# Designing a minibinder against RlpA

The target is the endolytic peptidoglycan transglycosylase RlpA from Gammaproteobacteria.

Target sequence: MLKISLRGLLFSIFCASSSFVYAAEEGIASYYSDVFQGKKTASGSVYDRNKLTGAHKKIPFGTKVKITDLKNNKSVIVTITDRGPYSKKRIVDLSYAAAKEIDLIKAGISKVKLEIIE

Starting binder sequence: EKKLKEFLTNEEFIALVHDVFGDDADEFIEEAKKHPDIFLDQLLNKLGENAPDEEKRKEAEEFREKYAELED

Here is the predicted structure of the unmutated complex.
């Protein structure tokens, strides 16, 4: 549940009525297989491995998020353009370019922190 | 695991991948076999997102639901 109540905002901007609760999420990141290059995403955009984009189950399309690989502390900012992953452990699928920026390509998966920055 | 492989040998599922992706379908299926816990999930998403008509989109949704029932 997370709507910032306008009334709560007026009196308790730090508060939990839960305000910027789109804060950190932790889970497994992976990246798109290259076979999907040029295919449509849920937002209607076309997946391009060279753009900094990601897929998330719930975050609105167009939202900027910061993905930090918890093993090496490298991070990248991506735009959410797609839905999924729909597995219990994975929270985000990254474009190839985004995964490359945090050295995810070799391992294929890694534990990450996801933070909304808009 | 073995449940995910049952998808990749399911003739109706394979036919849907061919209907949506045409000449690319075999590559998609082989990719999903390598890492079904990641790539089959991704393939199921793209089937729905790229379906050419509502019949195929509905069929893709049905397979997505079956996949969700099998995941622990």
């Amino acid at each position: 549940m997370l709507k910032i109540s306008l009334r709560g905002l007026l009196f308790s901007i730090f508060c939990a009525s839960s305000s910027f609760v789109y804060a950190a999420e932790e889970g497994i990141a992976s990246y798109y297989s290259d076979v999907f290059q040029g295919k449509k995403t849920a937002s209607g955009s076309v997946y391009d491995r060279n753009k900094l984009t990601g897929a998330h189950k719930k975050i609105p399309f167009g939202t900027k998020v910061k993905i930090t690989d918890l093993k090496n502390n490298k991070s990248v900012i991506v735009t959410i353009t797609d839905r999924g992953p729909y597995s219990k452990k994975r929270i985000v699928d990254l474009s190839y370019a985004a995964a490359k920026e945090i050295d995810l390509i070799k391992a294929g998966i890694s534990k990450v922190k996801l933070e909304i920055i808009e | 695991e073995k449940k995910l492989k049952e998808f990749l040998t399911n003739e109706e599922f394979i036919a849907l991948v061919h209907d949506v992706f045409g000449d690319d379908a075999d590559e998609f299926i082989e990719e999903a076999k390598k890492h079904p816990d990641i790539f089959l999930d991704q393939l199921l998403n793209k089937l729905g997102e790229n379906a050419p008509d509502e019949e195929k989109r509905k069929e893709a949704e049905e397979f997505r639901e079956k996949y969700a029932e099998l995941e622990d």

Every structure and effect described here is a prediction, and none comes from measurement.

## Helix 4 and the binder's tail

The first variant combines L43F and N50D. In helix 4 of the binder, Leu43 rests against target Phe36, and Asn50 hydrogen-bonds to the backbone of target Lys40. How do these changes affect binding?

Result: Predicted binding suffers greatly. Phe43 reaches target Ser33, Val35 and Phe36, but Asp50 finds no lasting partner, and binder Asp41 loses its bond to target Tyr86. The extra ring contacts apparently cannot offset the lost hydrogen bonds.

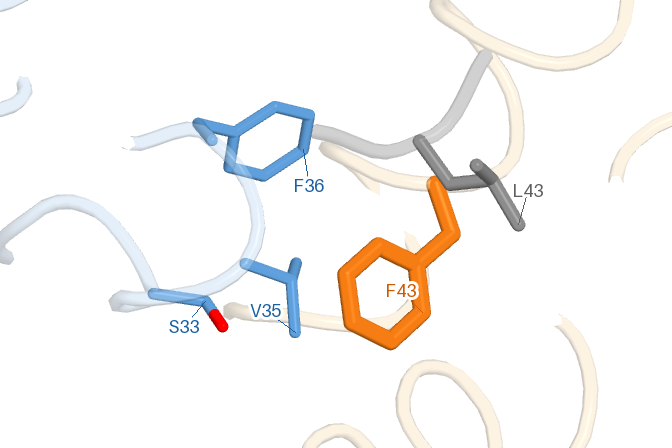
L43F beside target Ser33, Val35 and Phe36, with the old side chain gray, the new one orange and target residues blue. Each close-up shows one of several predicted models, with close polar atoms joined by dashes; the description keeps to bonds found in a majority of the models.

Binder Asp37 grazes target Arg90, while Lys46 lies against target Tyr32 and Phe36 and forms a salt bridge with Asp82. If D37E and K46D were the only differences from the parent sequence, the best design so far, would binding stay the same?

Result: No, it is predicted to fall sharply, and no reliable bound arrangement emerges. A plausible cause is that Asp46 would face target Asp82, replacing attraction with repulsion.

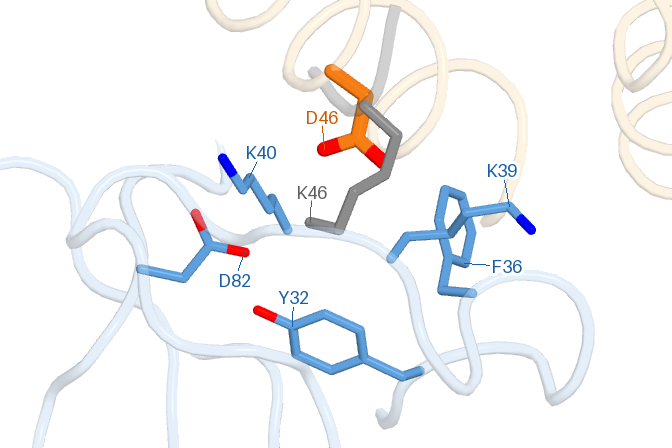
K46D with target Tyr32, Phe36, Lys39, Lys40 and Asp82.

Binder Asp41 hydrogen-bonds to the backbone of target Tyr86 and pairs with Arg90, though it sits near the similarly charged Asp93. In the binder's tail, Glu71 touches target Ser87. Does a variant with D41K and E71K retain, exceed or fall short of the parent's binding?

Result: It is predicted to fall far short, and its position on the target is uncertain. Both changes bring positive charge toward target Arg90 and Lys88, which probably repel it.

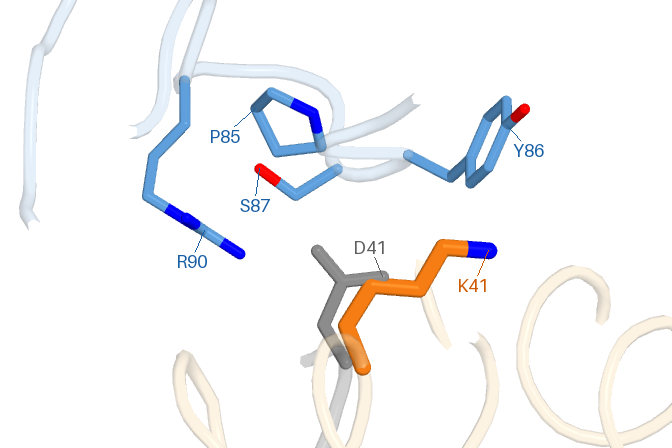
D41K laid onto the earlier design's pose, with target Pro85, Tyr86, Ser87 and Arg90.

Binder Ile38 nestles against target Ser30 and Arg90, and the backbone of Asp72 hydrogen-bonds to target Lys88. Do I38L and D72Q loosen the binder's hold?

Result: Yes, the predicted hold is reduced. Gln72 keeps the backbone bond, while Leu38 trades target Ser30 for Ile109. Leucine's different branching may fit less well, or the tail may miss its negative charge near target Lys88.

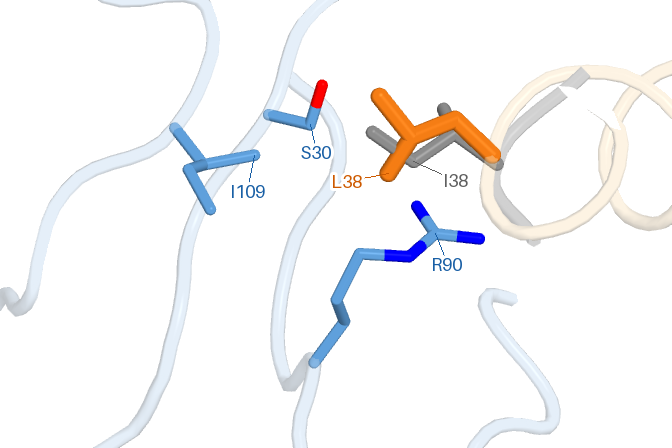
I38L with target Ser30, Arg90 and Ile109.

D41V and N50Q replace the binder residues that bond to the backbones of target Tyr86 and Lys40, respectively. True or false: this pair strengthens binding?

Result: False; predicted binding gets weaker. Val41 touches target Arg90 but can form neither the salt bridge nor the side-chain hydrogen bond, and Gln50 merely brushes target Phe36. Losing polar anchors at two points along the helix is the likely cost.

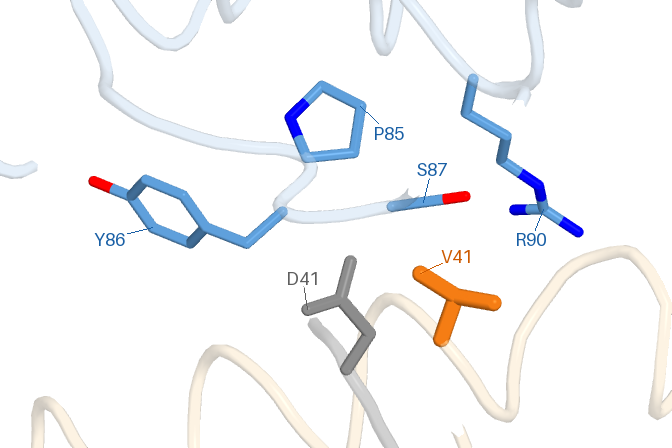
D41V with target Pro85, Tyr86, Ser87 and Arg90.

Binder Gln42 hydrogen-bonds to the backbones of target Tyr31 and Ser33 and touches Phe36. Q42W comes with D41E, which lengthens the partner of target Arg90. What is the effect on binding?

Result: Binding suffers in the model. Trp42 covers target Tyr32, Ser33, Phe36 and Asp93 but gives up the backbone bonds. Glu41 keeps the salt bridge and bonds to target Ser87 instead of Tyr86. Well-placed hydrogen bonds may be worth more here than bulk.

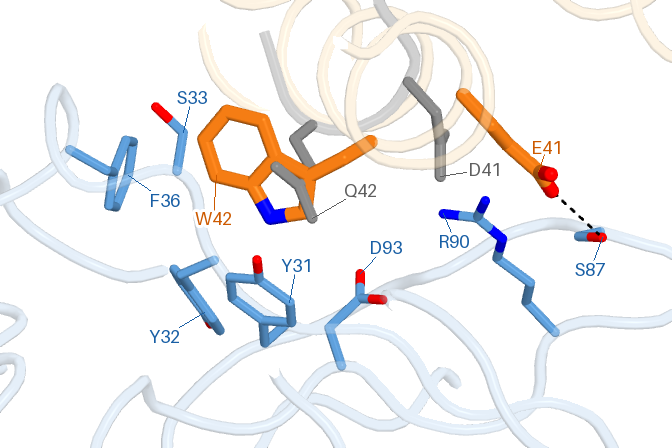
Q42W and D41E with target Tyr31, Tyr32, Ser33, Phe36, Ser87, Arg90 and Asp93.

L43F returns, this time with D72E. In the parent sequence, Leu43 meets target Phe36 and Asp72 bonds to target Lys88. With only these differences, would binding remain the same?

Result: No, it is expected to decrease. Phe43 touches only target Phe36, Glu72 scarcely reaches Lys88, and binder Gln42 exchanges its bond to target Ser33 for one to Asp93. Both variants containing Phe43 fare poorly, hinting that the ring disturbs its neighbors, though neither tests it alone.

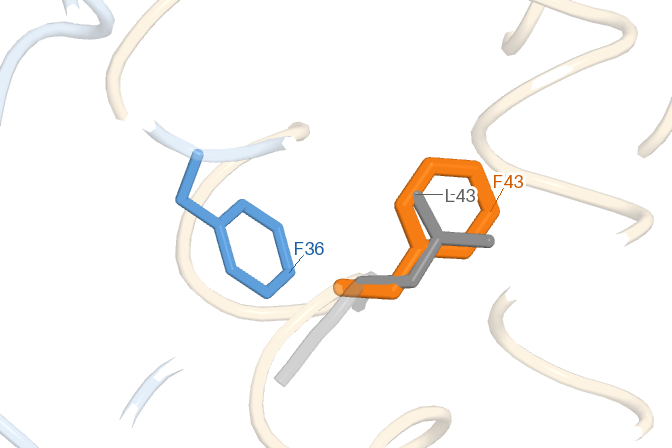
L43F with target Phe36.

## Helices 1 and 3 and the target's Lys39

Phe7, in binder helix 1, has no persistent contact with the target. Asp24, in helix 3, forms a salt bridge with target Lys39. Does a variant with F7I and D24E match, exceed or fall short of the parent's binding?

Result: It is predicted to exceed it by a wide margin and becomes the parent sequence. Ile7 stays off the interface, and Glu24 keeps the salt bridge. Binder Gln42, Tyr67 and Glu71 gain contacts with target Asp93, Ser87 and Lys88, respectively. The longer acid may reach its partner more comfortably, or Ile7 may alter how the helices settle; the contacts cannot say which.

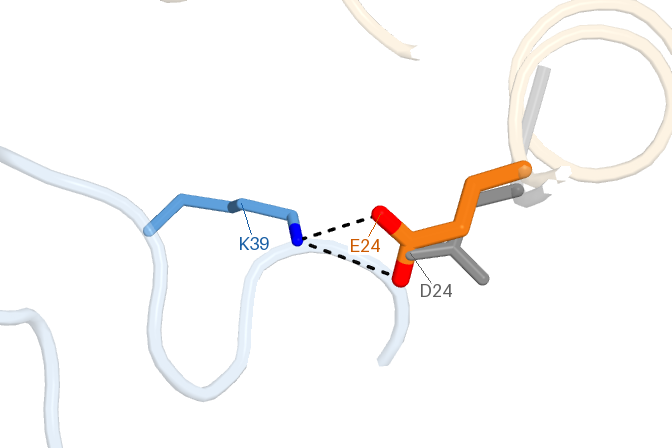
D24E with target Lys39.

## Around the target's Tyr86 and Arg90

D41E is now paired with Y67K. Binder Asp41 engages target Pro85, Tyr86 and Arg90, while Tyr67, in helix 5, leans on target Ser87. Is the binder's hold reduced?

Result: Yes, the predicted hold is much weaker. Glu41 preserves the salt bridge and hydrogen bond, but Lys67 leaves the target, and binder Glu71 lets go of target Ser87 and Lys88. The added positive charge may unsettle the tail, although Glu41 could also be responsible.

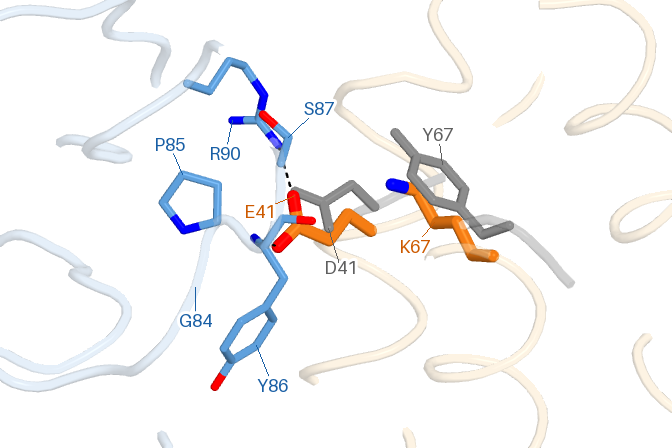
D41E and Y67K with target Gly84, Pro85, Tyr86, Ser87 and Arg90.

Binder Glu49 lies against target Thr41 and Ala42, close to the negative charge of Asp82. E49A comes with Y67F, which removes the hydroxyl from the ring touching target Ser87. True or false: binding is strengthened?

Result: False; predicted binding is essentially unchanged, and the parent sequence stays. Ala49 touches only target Thr41, and Phe67 makes no stable contact. Relief from charge repulsion may balance the lost packing. The contact between position 67 and target Ser87 seems dispensable.

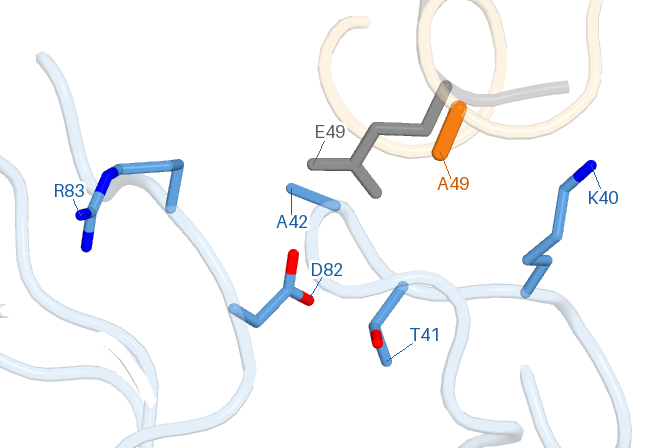
E49A with target Lys40, Thr41, Ala42, Asp82 and Arg83.

In helix 3, binder Phe28 spans target Val35, Phe36 and Lys39. Ile38 now meets target Ile109 as well as Ser30 and Arg90. How do F28I and I38W affect binding?

Result: Predicted binding suffers badly. Ile28 reaches only target Val35, Trp38 loses Ile109, and binder Glu31 parts from target Ser33. A shorter side chain at one site and a much bulkier one at the other probably shift how the binder sits.

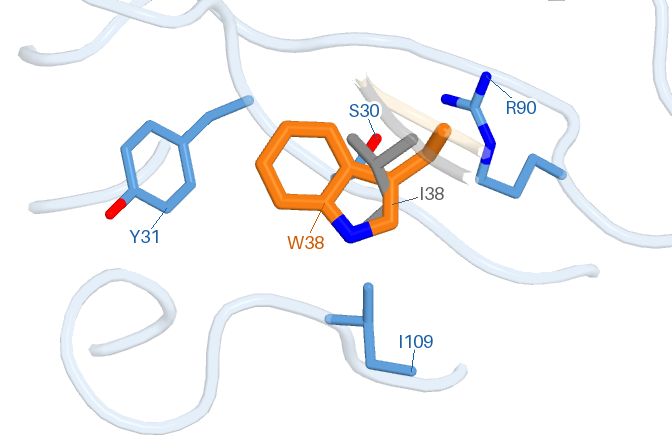
I38W with target Ser30, Tyr31, Arg90 and Ile109.

Binder Arg64, in helix 5, rests on target Tyr86, whose backbone bonds to Asp41. If R64Y and D41E were the only differences, would binding hold steady?

Result: No, a steep decrease is predicted. Tyr64 hardly meets target Tyr86, and Glu41 keeps its salt bridge with Arg90 but loses the backbone bond. Every variant with Glu41 has done worse, suggesting that aspartate's shorter reach suits this site, though a second change is always present.

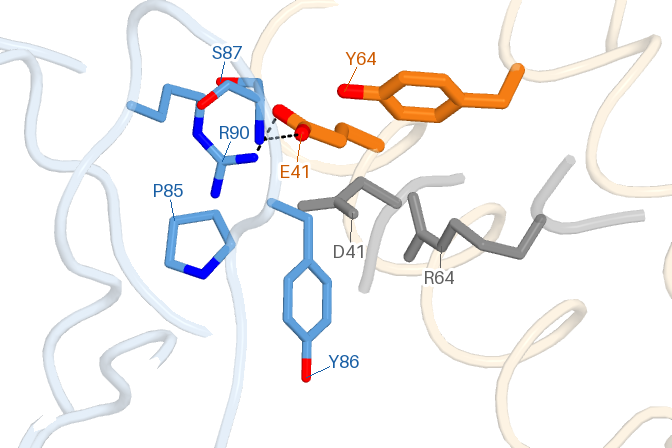
D41E and R64Y with target Pro85, Tyr86, Ser87 and Arg90.

E24D restores the binder's original partner for target Lys39, and I38D replaces the side chain lying against target Ser30, Arg90 and Ile109. Is the parent's binding retained, exceeded or diminished?

Result: It is greatly diminished in the prediction. Asp24 still forms its salt bridge. Asp38 hydrogen-bonds to target Ser30 and touches Arg90 but loses Ile109. Tucking a charge into a site that suited a hydrocarbon is probably costly, and the reversal at position 24 may contribute.

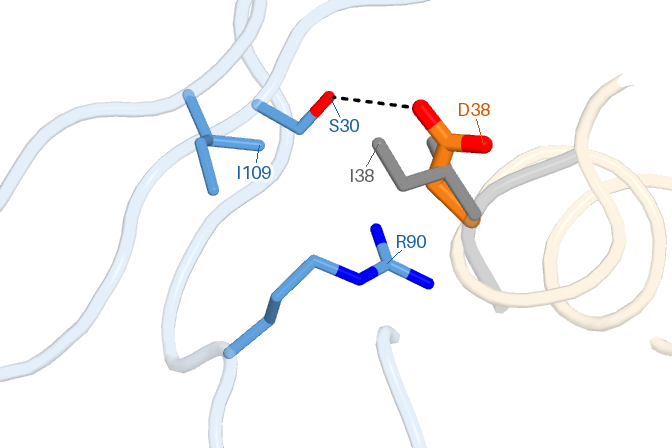
I38D with target Ser30, Arg90 and Ile109.

## The target's Phe36 patch and its neighbors

F28M replaces the binder ring that spans target Val35, Phe36 and Lys39. It comes with E65K, at a helix 5 position without regular target contact. Do they weaken the hold?

Result: No, the predicted hold becomes firmer, and this variant becomes the parent sequence. Met28 keeps target Val35 and Phe36 while releasing Lys39, and binder Gln42 now also presses against target Asp93. Flexible methionine may mold to this hydrophobic patch while reaching Phe36, which Ile28 missed. Lys65 stays clear of the target but could help indirectly.

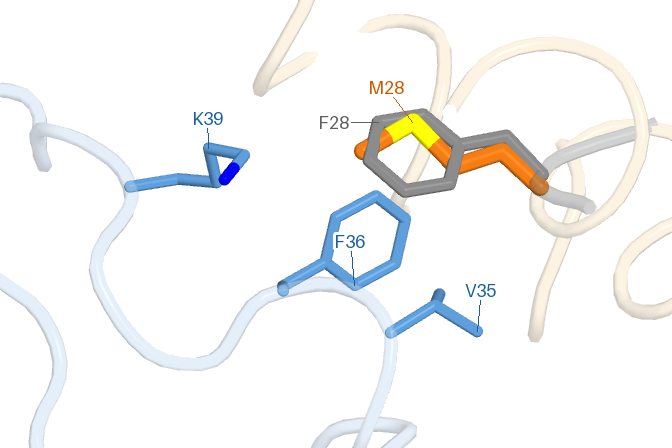
F28M with target Val35, Phe36 and Lys39.

In binder helix 4, Asn45 touches target Tyr86, while Lys46 lies on target Phe36 and pairs with Asp82. True or false: N45K and K46M together strengthen binding?

Result: False; modelled binding is about the same, so neither change is kept. Lys45 takes over the salt bridge with target Asp82 and touches Arg83 and Tyr86, while Met46 covers target Tyr32 and Phe36. The positive charge can apparently come from either position.

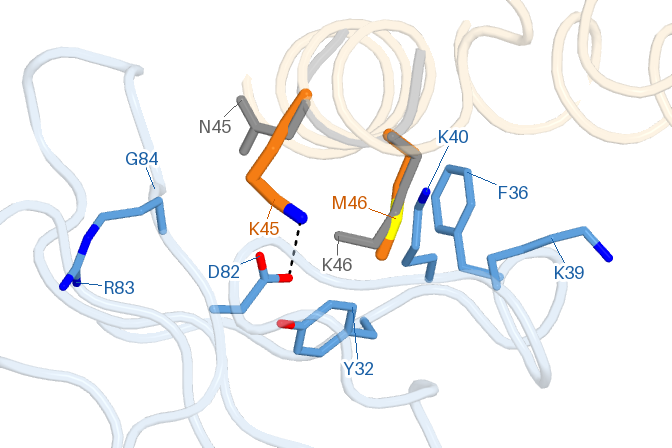
K46M and N45K with target Tyr32, Phe36, Lys39, Lys40, Asp82, Arg83 and Gly84.

## The target's Ser30 and Tyr86

Binder Ile38 sits against target Ser30 and Arg90, and Arg64 against target Tyr86. What do I38R and R64K do to binding?

Result: Predicted binding suffers severely. Arg38 makes hydrogen bonds with target Ser30, Arg90 and Gly108, but Lys64 only skims Tyr86. The new bonds may not repay placing a positive charge beside target Arg90, and lysine lacks the flat arginine tip that can lie against a ring.

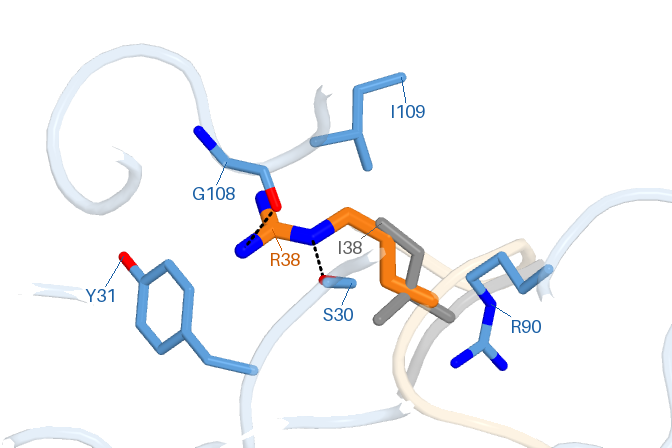
I38R with target Ser30, Tyr31, Arg90, Gly108 and Ile109.

## What this target wants from a binder

The best design overall carries F7I, D24E, F28M and E65K. It has a confidently modelled interface and is predicted to bind far better than the starting design.

Final binder sequence: EKKLKEILTNEEFIALVHDVFGDEADEMIEEAKKHPDIFLDQLLNKLGENAPDEEKRKEAEEFRKKYAELED

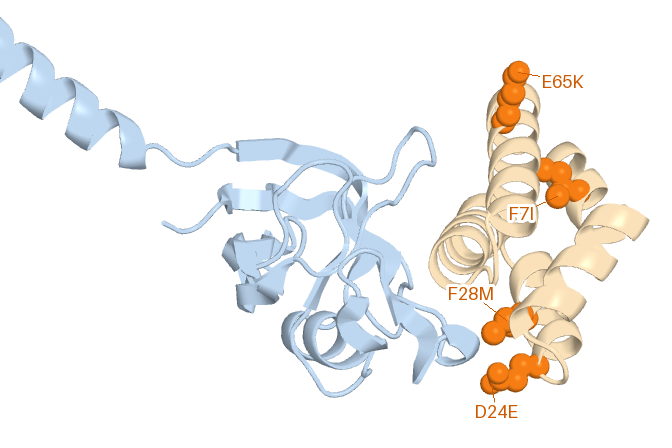
The whole final complex, with the target pale blue, the binder pale orange and side chains that differ from the start as orange spheres.

Because the changes come in pairs, preferences at single positions are inferences. The predictions favor an interface carried by helix 4, with short or well-placed polar side chains: Asp41 for target Arg90 and the Tyr86 backbone, Gln42 for the Tyr31 and Ser33 backbones, and Asn50 for the Lys40 backbone. They also favor a lysine at binder position 45 or 46 facing target Asp82, and the modest hydrophobic side chains of binder Ile38 and Leu43.

On either side, they favor binder Glu24 for target Lys39, Met28 for target Val35 and Phe36, Arg64 for target Tyr86, and an acidic tail near target Lys88. Binder positions 49 and 67 appear to tolerate alanine and phenylalanine together.

The predictions argue against larger rings at binder positions 38, 42 and 43, a charge at 38, an acid at 46, and added positive charge near target Arg90 and Lys88. They favor preserving the hydrogen bonds to the target's backbone over simply covering more of its surface.